The target is a membrane lipoprotein lipid attachment site-containing protein from Solibacillus.

Target sequence: MKKLICLFFCVVLLSGCNDDIRSYEYVGEGDNWKVVYKYKVNYLQNGDNRSENEMRINYIGEIEKLQDGEVIEVTYKIGQKSGSQTLKVEDVSESLNIGSAGGLNASTLEGSEVGIITVSWGENYEEFEIKSSKE

Starting minibinder sequence: KILSLLYSEFAADDPDYAAAVLNNGKKIFKKDPGESAEYLSKKLKKLSKKQLEIILKEIEYKKKTDPEYSDFYDYAEKQVKKVLSEQ

Predicted starting complex, target first:
């Protein structure tokens, strides 16, 4: 009885120490580009939150239409987050990390947001949505 | 692959921007600490007092959670404080 009660208290105490961590992966593509935006947020007991995010892009168009050394400009807007990156393509078959961010009490995402991606390269332009399949 | 980051510009809210600056500075530091110092010098002097204070908070956090790069974070902290003292 005492050992069982003690074990129950240990389980309850461990449960009370768990963080509230949520993760979302927003994915979308146009005719030529695919974006994966990974987001993770930890809601701390003191009311703060701490997040991390990473955006990667792949070329999925016709390889002969994108040359190594091509300069691309990527913009995004998702929820209250926005940014832009200028990148140089070195291997069209690999994903490129567009950037990583997050931090203490940055604006948060809840998984329901629809993000907008634009990509400009040379005289080309395309725009597409990214969405999470999870809530 | 690192060359794909040469023209990175980031227009995010203040907390996101602080993390992006530090993450980029750390990536460069892995290869060339002198180049990382030049990167930080250019980025920090353009920032507002509020942005610099947010970066200091992020540095304090990173010193605890990413101690492998404590030399980088110590340097970054000194640079932020220097820029703050000049405003």
């Amino acid at each position: 009885m005492k050992k069982l009660i003690c074990l129950f208290f240990c389980v309850v105490l461990l449960s009370g120490c768990n963080d509230d961590i949520r993760s979302y992966e927003y994915v979308g593509e146009g005719d030529n580009w695919k974006v994966v935006y990974k987001y993770k947020v930890n809601y701390l007991q003191n009311g703060d939150n701490r997040s991390e995010n990473e955006m990667r892009i792949n070329y999925i168009g016709e390889i002969e239409k994108l040359q190594d050394g091509e300069v691309i400009e990527v913009t995004y807007k998702i929820g209250q987050k926005s940014g832009s990156q200028t990148l140089k393509v070195e291997d069209v078959s690999e994903s490129l990390n567009i950037g990583s961010a997050g931090g203490l009490n940055a604006s948060t995402l809840e998984g329901s947001e629809v993000g907008i991606i634009t990509v400009s390269w040379g005289e080309n332009y395309e725009e597409f949505e990214i969405k999470s399949s999870k809530e | 692959k690192i060359l794909s980051l040469l023209y990175s510009e980031f227009a995010a809210d203040d907390p996101d921007y602080a993390a992006a600056v530090l993450n980029n500075g750390k990536k460069i530091f892995k290869k060339d600490p002198g180049e990382s110092a030049e990167y930080l010098s250019k980025k920090l002097k353009k920032l507002s007092k509020k942005q610099l204070e947010i970066i200091l908070k992020e540095i304090e956090y990173k010193k605890k959670t990413d101690p492998e790069y404590s030399d980088f974070y110590d340097y970054a902290e000194k640079q932020v404080k220097k820029v703050l003292s000049e405003q």

All structures and binding effects described here are computed, and none has been measured.

The first design, I2L+S8F, scores above the starting sequence and becomes the parent, the design on which further mutations are made. Both positions lie in the binder's first strand. Neither isoleucine nor leucine at position 2 holds a steady contact with the target. At position 8, the serine's hydrogen bond to target Q85 gives way to a phenylalanine resting against the same residue. The ring may bury more surface, although the two mutations cannot be credited separately.

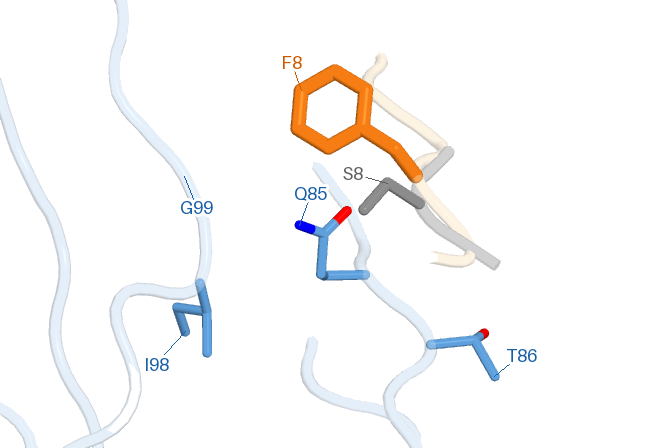
S8F beside target Q85, T86, I98 and G99, with the old side chain in gray, the new one in orange and target residues in blue. Throughout, dashed lines are the polar contacts of just the one model drawn; the discussion ignores those that don't recur across predictions.

L44I, in the binder's second helix, ranks far lower than the parent. Neither residue engages the target, yet the pose shifts and binder D13 loses its contacts with target A106 and S107. The β-branched isoleucine may disturb the binder's own packing and so act on the interface from a distance.

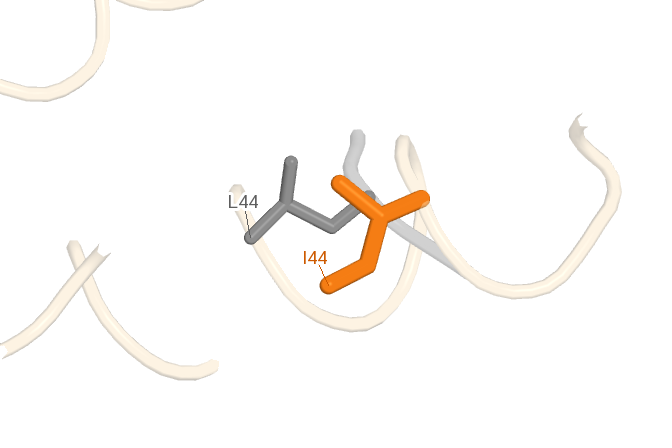
L44I, with no target residue near enough to draw.

For L6E, in the first strand, the predicted effect is strongly negative. L6 has no steady target contact in this parent, but with glutamate the binder cannot be placed reliably at all. No lost contact accounts for this; a charge may be poorly tolerated at this point in the strand.

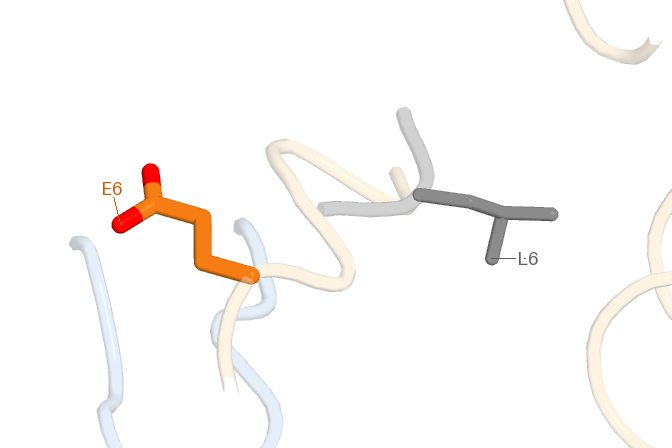
L6E laid onto the parent's pose, with no target residue close enough to show.

F10P+D16E is a better predicted binder and is carried forward. In the strand, F10 lies against target Y76, whereas proline only grazes Y76, S82, G83 and A101. In the first helix, E16 keeps the aspartate's hydrogen bond to target N53 and salt bridge with K81, gives up its hydrogen bonds to G102, and extends its packing from A101 to G102 and A106. The pose shifts: binder K1 now reaches target I63 and L66, while binder D13 releases target A106 and S107. The benefit may come from this reseating, with the share of each mutation unknown.

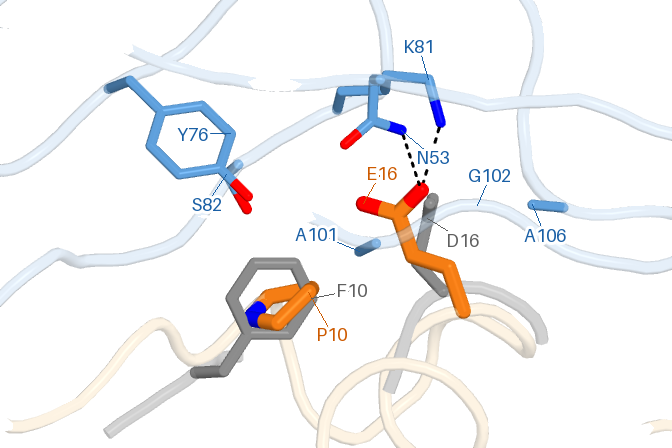
D16E and F10P among target N53, Y76, K81, S82, A101, G102 and A106.

L2M+P15N scores below the new parent. M2 preserves the backbone hydrogen bond with target E90, but of the V92 to S95 stretch covered by leucine it touches only E94. At the start of the first helix, P15 sits against target N105 and A106, while asparagine contacts only N105, adding a hydrogen bond to its backbone. Binder L3 also loses its backbone bond with target L96, and binder D14 its bonds to target S107, which binder D13 takes over. The thinner contact along the strand may explain the decline, but either mutation could be responsible.

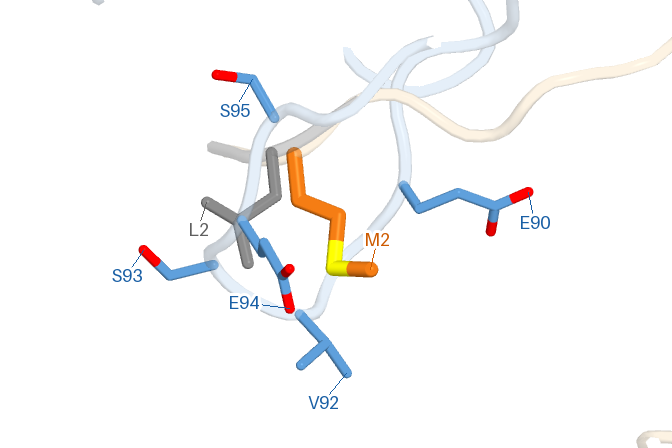
L2M next to target E90, V92, S93, E94 and S95.

The strand mutations L6Y+F8N+P10L are predicted to be strongly deleterious. In the parent's current pose, L6 pairs backbone to backbone with target T86 and lies along T86, L87 and K88, while F8 is seated against target Y76, Q85 and G99 to A101. Y6 merely brushes target Q85, N8 scarcely reaches target S84, and L10 has no lasting contact. The binder moves, and its K1 leaves target I63 and L66. Together the mutations appear to unseat the strand.

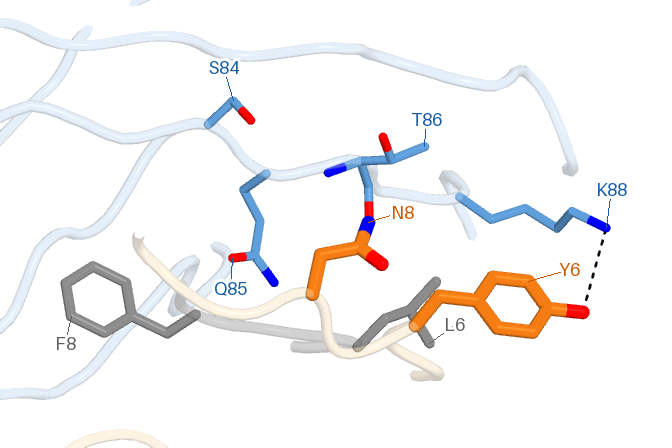
F8N and L6Y near target S84, Q85, T86 and K88, with the parent laid onto the new pose.

L3Q ranks lower than the parent. This strand leucine nestles among target W33, I57, L87 and V89 and shares a backbone hydrogen bond with L96. Glutamine lies against target E90 instead, and binder K1 again loses target I63 and L66. A polar amide is probably a poor match for that hydrophobic cluster, where it would shed water with little compensation.

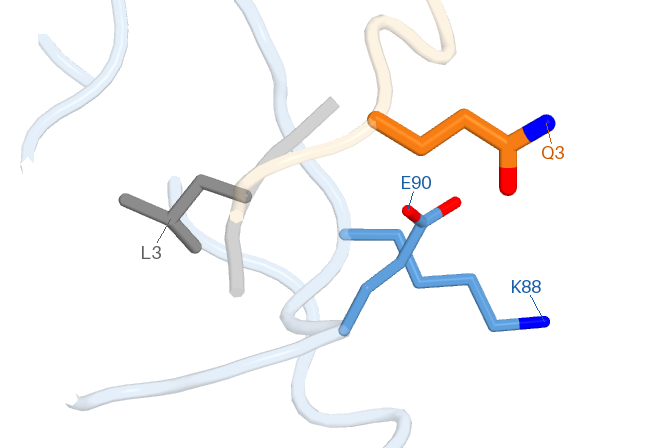
L3Q with target K88 and E90, the parent superimposed on the new pose.

L6E, now made on the current parent, scores far below it. The leucine's backbone pairing with target T86 and its packing along T86 to K88 are replaced by a backbone hydrogen bond to Q85. Binder K1 also loses target L66 and V89. Glutamate is thus disfavored here in both parents, which suggests that a nonpolar side chain helps position the strand.

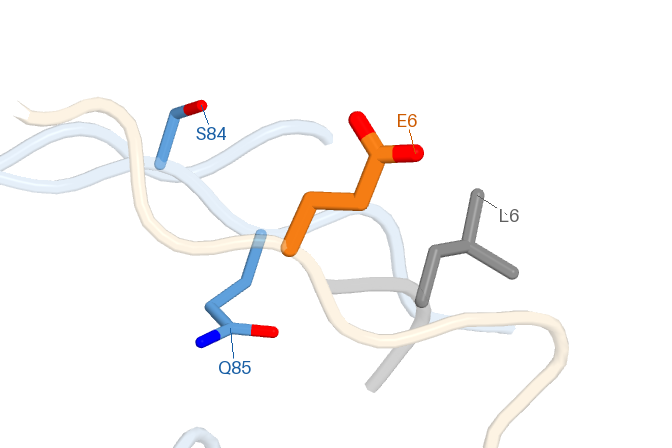
L6E near target S84 and Q85, with the parent laid onto the new pose.

L2K+F8S+E16D is a much poorer predicted binder. No reliable complex emerges, so the new residues cannot be assigned contacts. The design removes the leucine lying along target V92 to S95 and the ring beside target Y76, and shortens the acid that reaches target N53 and K81. Since S8 and D16 both occur in the starting complex, the cause may be the lysine or the combination in this background.

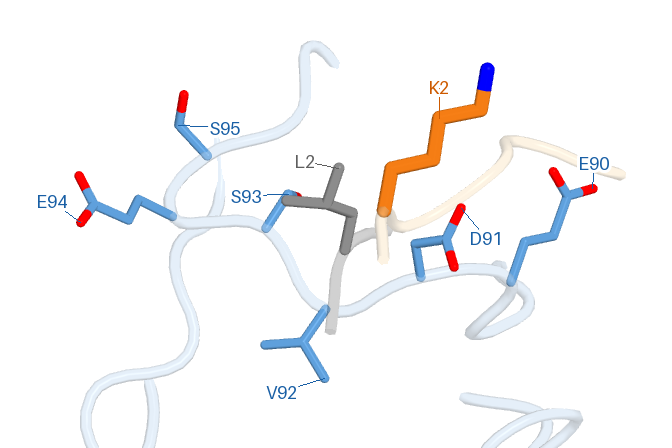
L2K alongside target residues E90 to S95.

K27I, in the first helix, has a large negative predicted effect. The lysine donates a hydrogen bond to the backbone of target I98, and with isoleucine the binder's placement becomes uncertain. The bond need not be the cause, since exchanging a flexible, charged residue for a hydrophobic, β-branched one could also unsettle the helix.

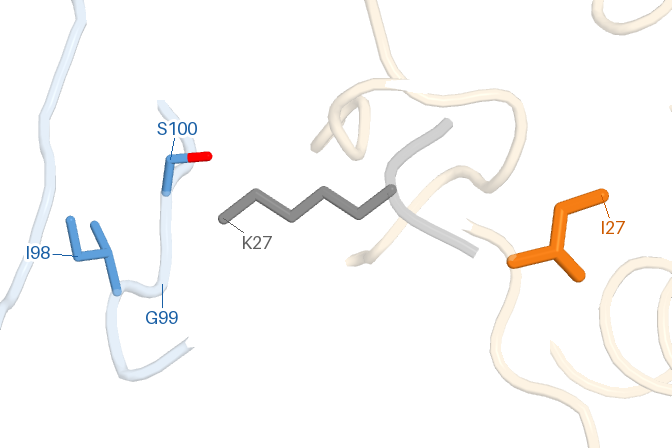
K27I laid onto the parent's pose, near target I98, G99 and S100.

L47M, in a binder loop, ranks higher and becomes the parent. Neither side chain has a steady contact with the target. Elsewhere, binder E16 gains a hydrogen bond to the backbone of target G102, and binder N23 gains one to target S100. The effect seems indirect, perhaps because flexible methionine lets the first helix settle more favorably.

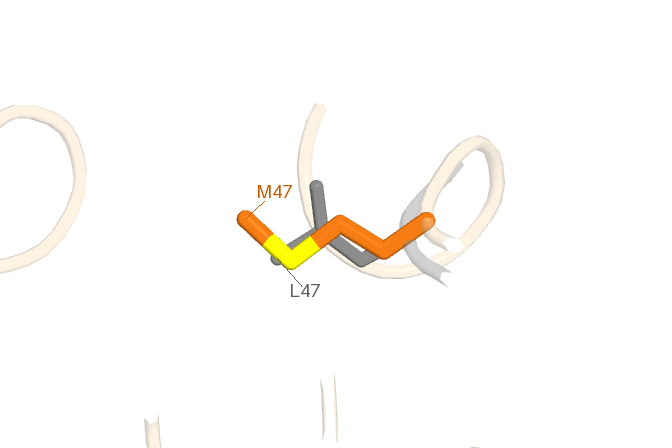
L47M, with no target residue within drawing range.

F8L scores far below this parent. The phenylalanine spans target M55, Y76, Q85 and G99 to A101. Leucine still finds partners in target V74, Y76, S84, Q85 and I98, including a backbone bond with I98, but the pose shifts. Binder K1 loses target V89, and binder L2 loses its backbone bond with target E90 and its contact with V92. Hydrophobicity alone appears insufficient, and the broad, flat ring may be what keeps the strand aligned.

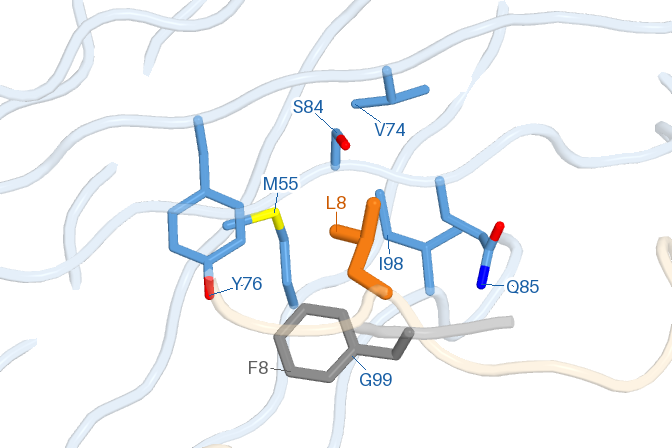
F8L among target M55, V74, Y76, S84, Q85, I98 and G99.

The predicted effect of L5Y+E9N, both in the strand, is strongly negative. L5 rests against target Q85 and pairs with the backbone of L96, whereas tyrosine makes only a glancing contact with T86. N9 retains the backbone bond with target S84. Binder Y7 gains a backbone bond to target Q85, but binder K1 and L2 lose contacts with target V89, E90 and V92. The contacts point to the bulkier tyrosine, although a cost from removing the charge at position 9 cannot be excluded.

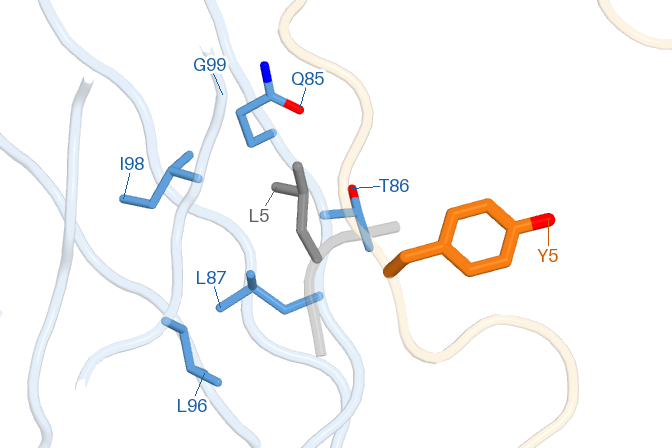
L5Y with target Q85, T86, L87, L96, I98 and G99.

L2M+A11S+K27R is predicted to be beneficial, and all three mutations are kept. M2 maintains the backbone bond with target E90 and touches V92 and S95 in place of V92 to E94. Loop residue S11 pairs with the backbone of target S82 just as alanine does. R27 drops the lysine's bond to target I98, and binder S4 loses a hydrogen bond to target E90. These contacts do not explain the gain. They do suggest that position 27 depends more on a long, charged side chain than on the bond to I98.

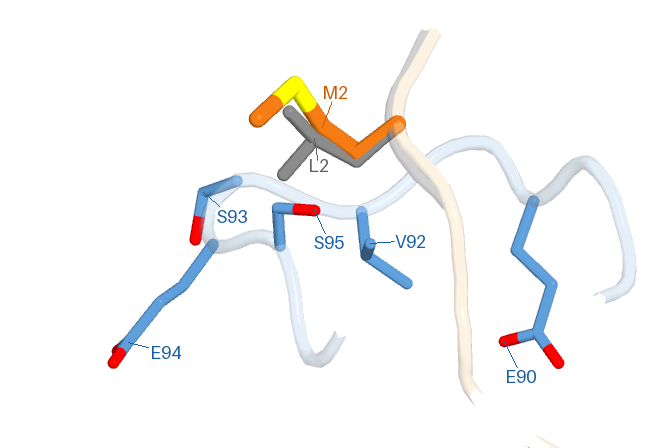
L2M beside target E90 and V92 to S95.

P10Q ranks far lower than the updated parent. Proline touches the target only lightly, and glutamine just skims target S82, but the pose changes. Binder L3 loses target W33 and I57, and binder K1 loses its salt bridge with target D68. New bonds from binder D13 to target K81 and S107 evidently do not compensate. Proline probably contributes by restricting the backbone at the end of the strand.

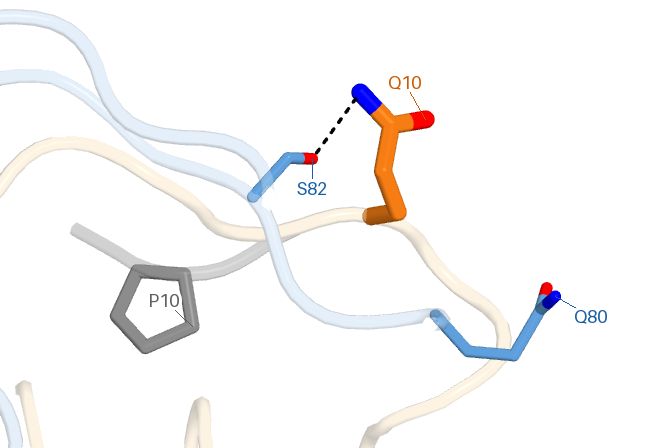
P10Q near target Q80 and S82, with the parent laid onto the new pose.

K1T+N23R is a poorer predicted binder than the parent. The N-terminal lysine bonds to the backbone of target L66, lies against L66 and V89, and pairs with the charge of D68. The short, neutral threonine touches only target E94. In the first helix, R23 keeps a hydrogen bond to target S100 and leans on S100 and A101, but lacks the asparagine's bond to the S100 backbone. Binder E16 also loses target A101. The missing lysine contacts are a plausible cause, though neither mutation is tested alone.

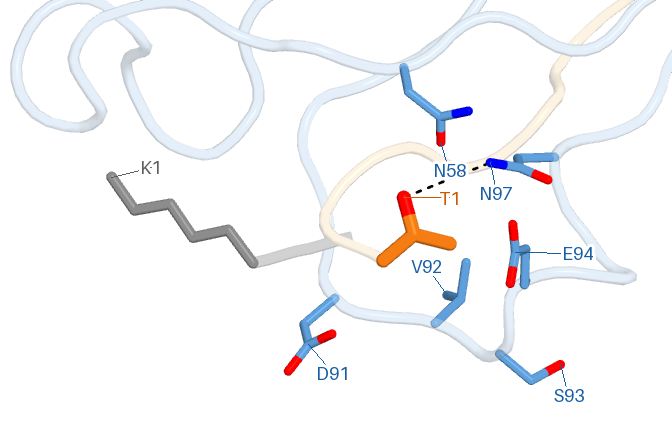
K1T with target N58, D91 to E94 and N97, the parent superimposed on the new pose.

M2K+P10F scores far below the parent. K2 keeps the backbone bond with target E90 and adds one with D91, its packing moving from V92 and S95 to E90 and D91. F10 forms a backbone bond with target S84, in place of the proline's light contacts. Meanwhile binder L3 loses target I57 and L87, and binder L5 loses its pairing with target L96. The strand appears to slip in register, gaining hydrogen bonds at the expense of hydrophobic packing.

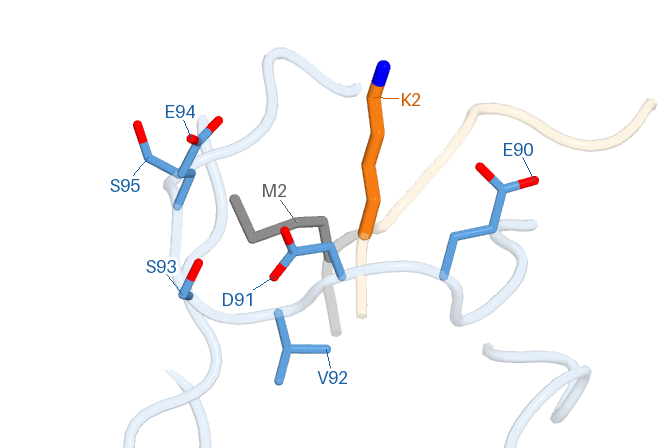
M2K next to target residues E90 to S95.

M2Y+F8S is predicted to be deleterious. Y2 retains the backbone bond with target E90 and lies against V92 and S93, a modest change from methionine. S8 offers only a hydrogen bond to target Q85 in place of the ring's broad packing. Binder S4 regains its bond to target E90, but binder L5, E16 and A19 lose contacts with target L96, A106 and A101, respectively. Removal of the ring is the likelier cause, in line with F8L.

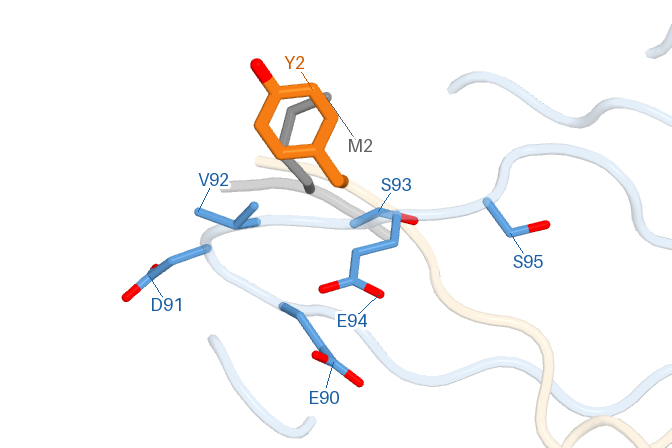
M2Y alongside target residues E90 to S95.

The best design overall is the parent produced by L2M+A11S+K27R. It differs from the start by I2M+S8F+F10P+A11S+D16E+K27R+L47M, ranks far higher, and has a confidently predicted interface.

Final sequence: KMLSLLYFEPSADDPEYAAAVLNNGKRIFKKDPGESAEYLSKKLKKMSKKQLEIILKEIEYKKKTDPEYSDFYDYAEKQVKKVLSEQ

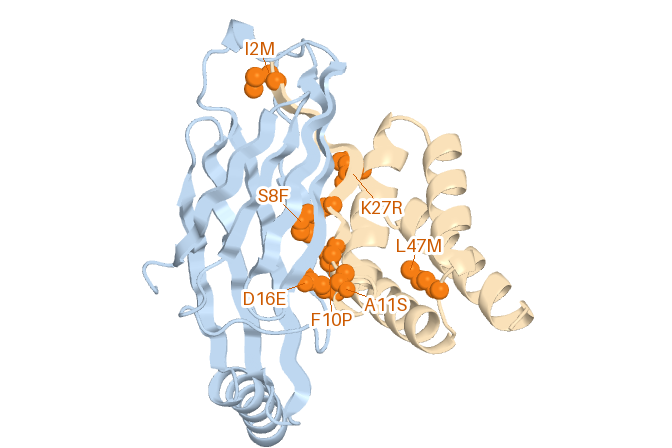
The whole final complex, with the target in pale blue, the binder in pale orange and side chains that differ from the start as orange spheres.

The predictions favor a binder whose first strand pairs with the target backbone at S82, S84, T86, K88, E90 and L96. Along that strand they favor leucine at position 3 for the target's W33, I57, L87 and V89 cluster, leucines at 5 and 6, phenylalanine at 8 against target M55 and Y76, and proline at 10. Lysine at position 1 complements target D68, and position 2 accommodates leucine or methionine. The first helix adds P15 against target N105 and A106, an acid at 16 (glutamate in the best design) for target N53 and K81, and N23 for target S100. Binder E58 and Y61 meet target R50, and binder D14 bonds to target S107, but these positions are untested.

The predictions disfavor polar or charged replacements at binder positions 3 and 6, loss of the ring at 8 or the proline at 10, and isoleucine at 27 or 44. Lysine at 2 and tyrosine at 5 or 6 are also suspect, though seen only in combinations. Lysine or arginine suits position 27 and methionine is favored at 47, so residues without a steady target contact also deserve care.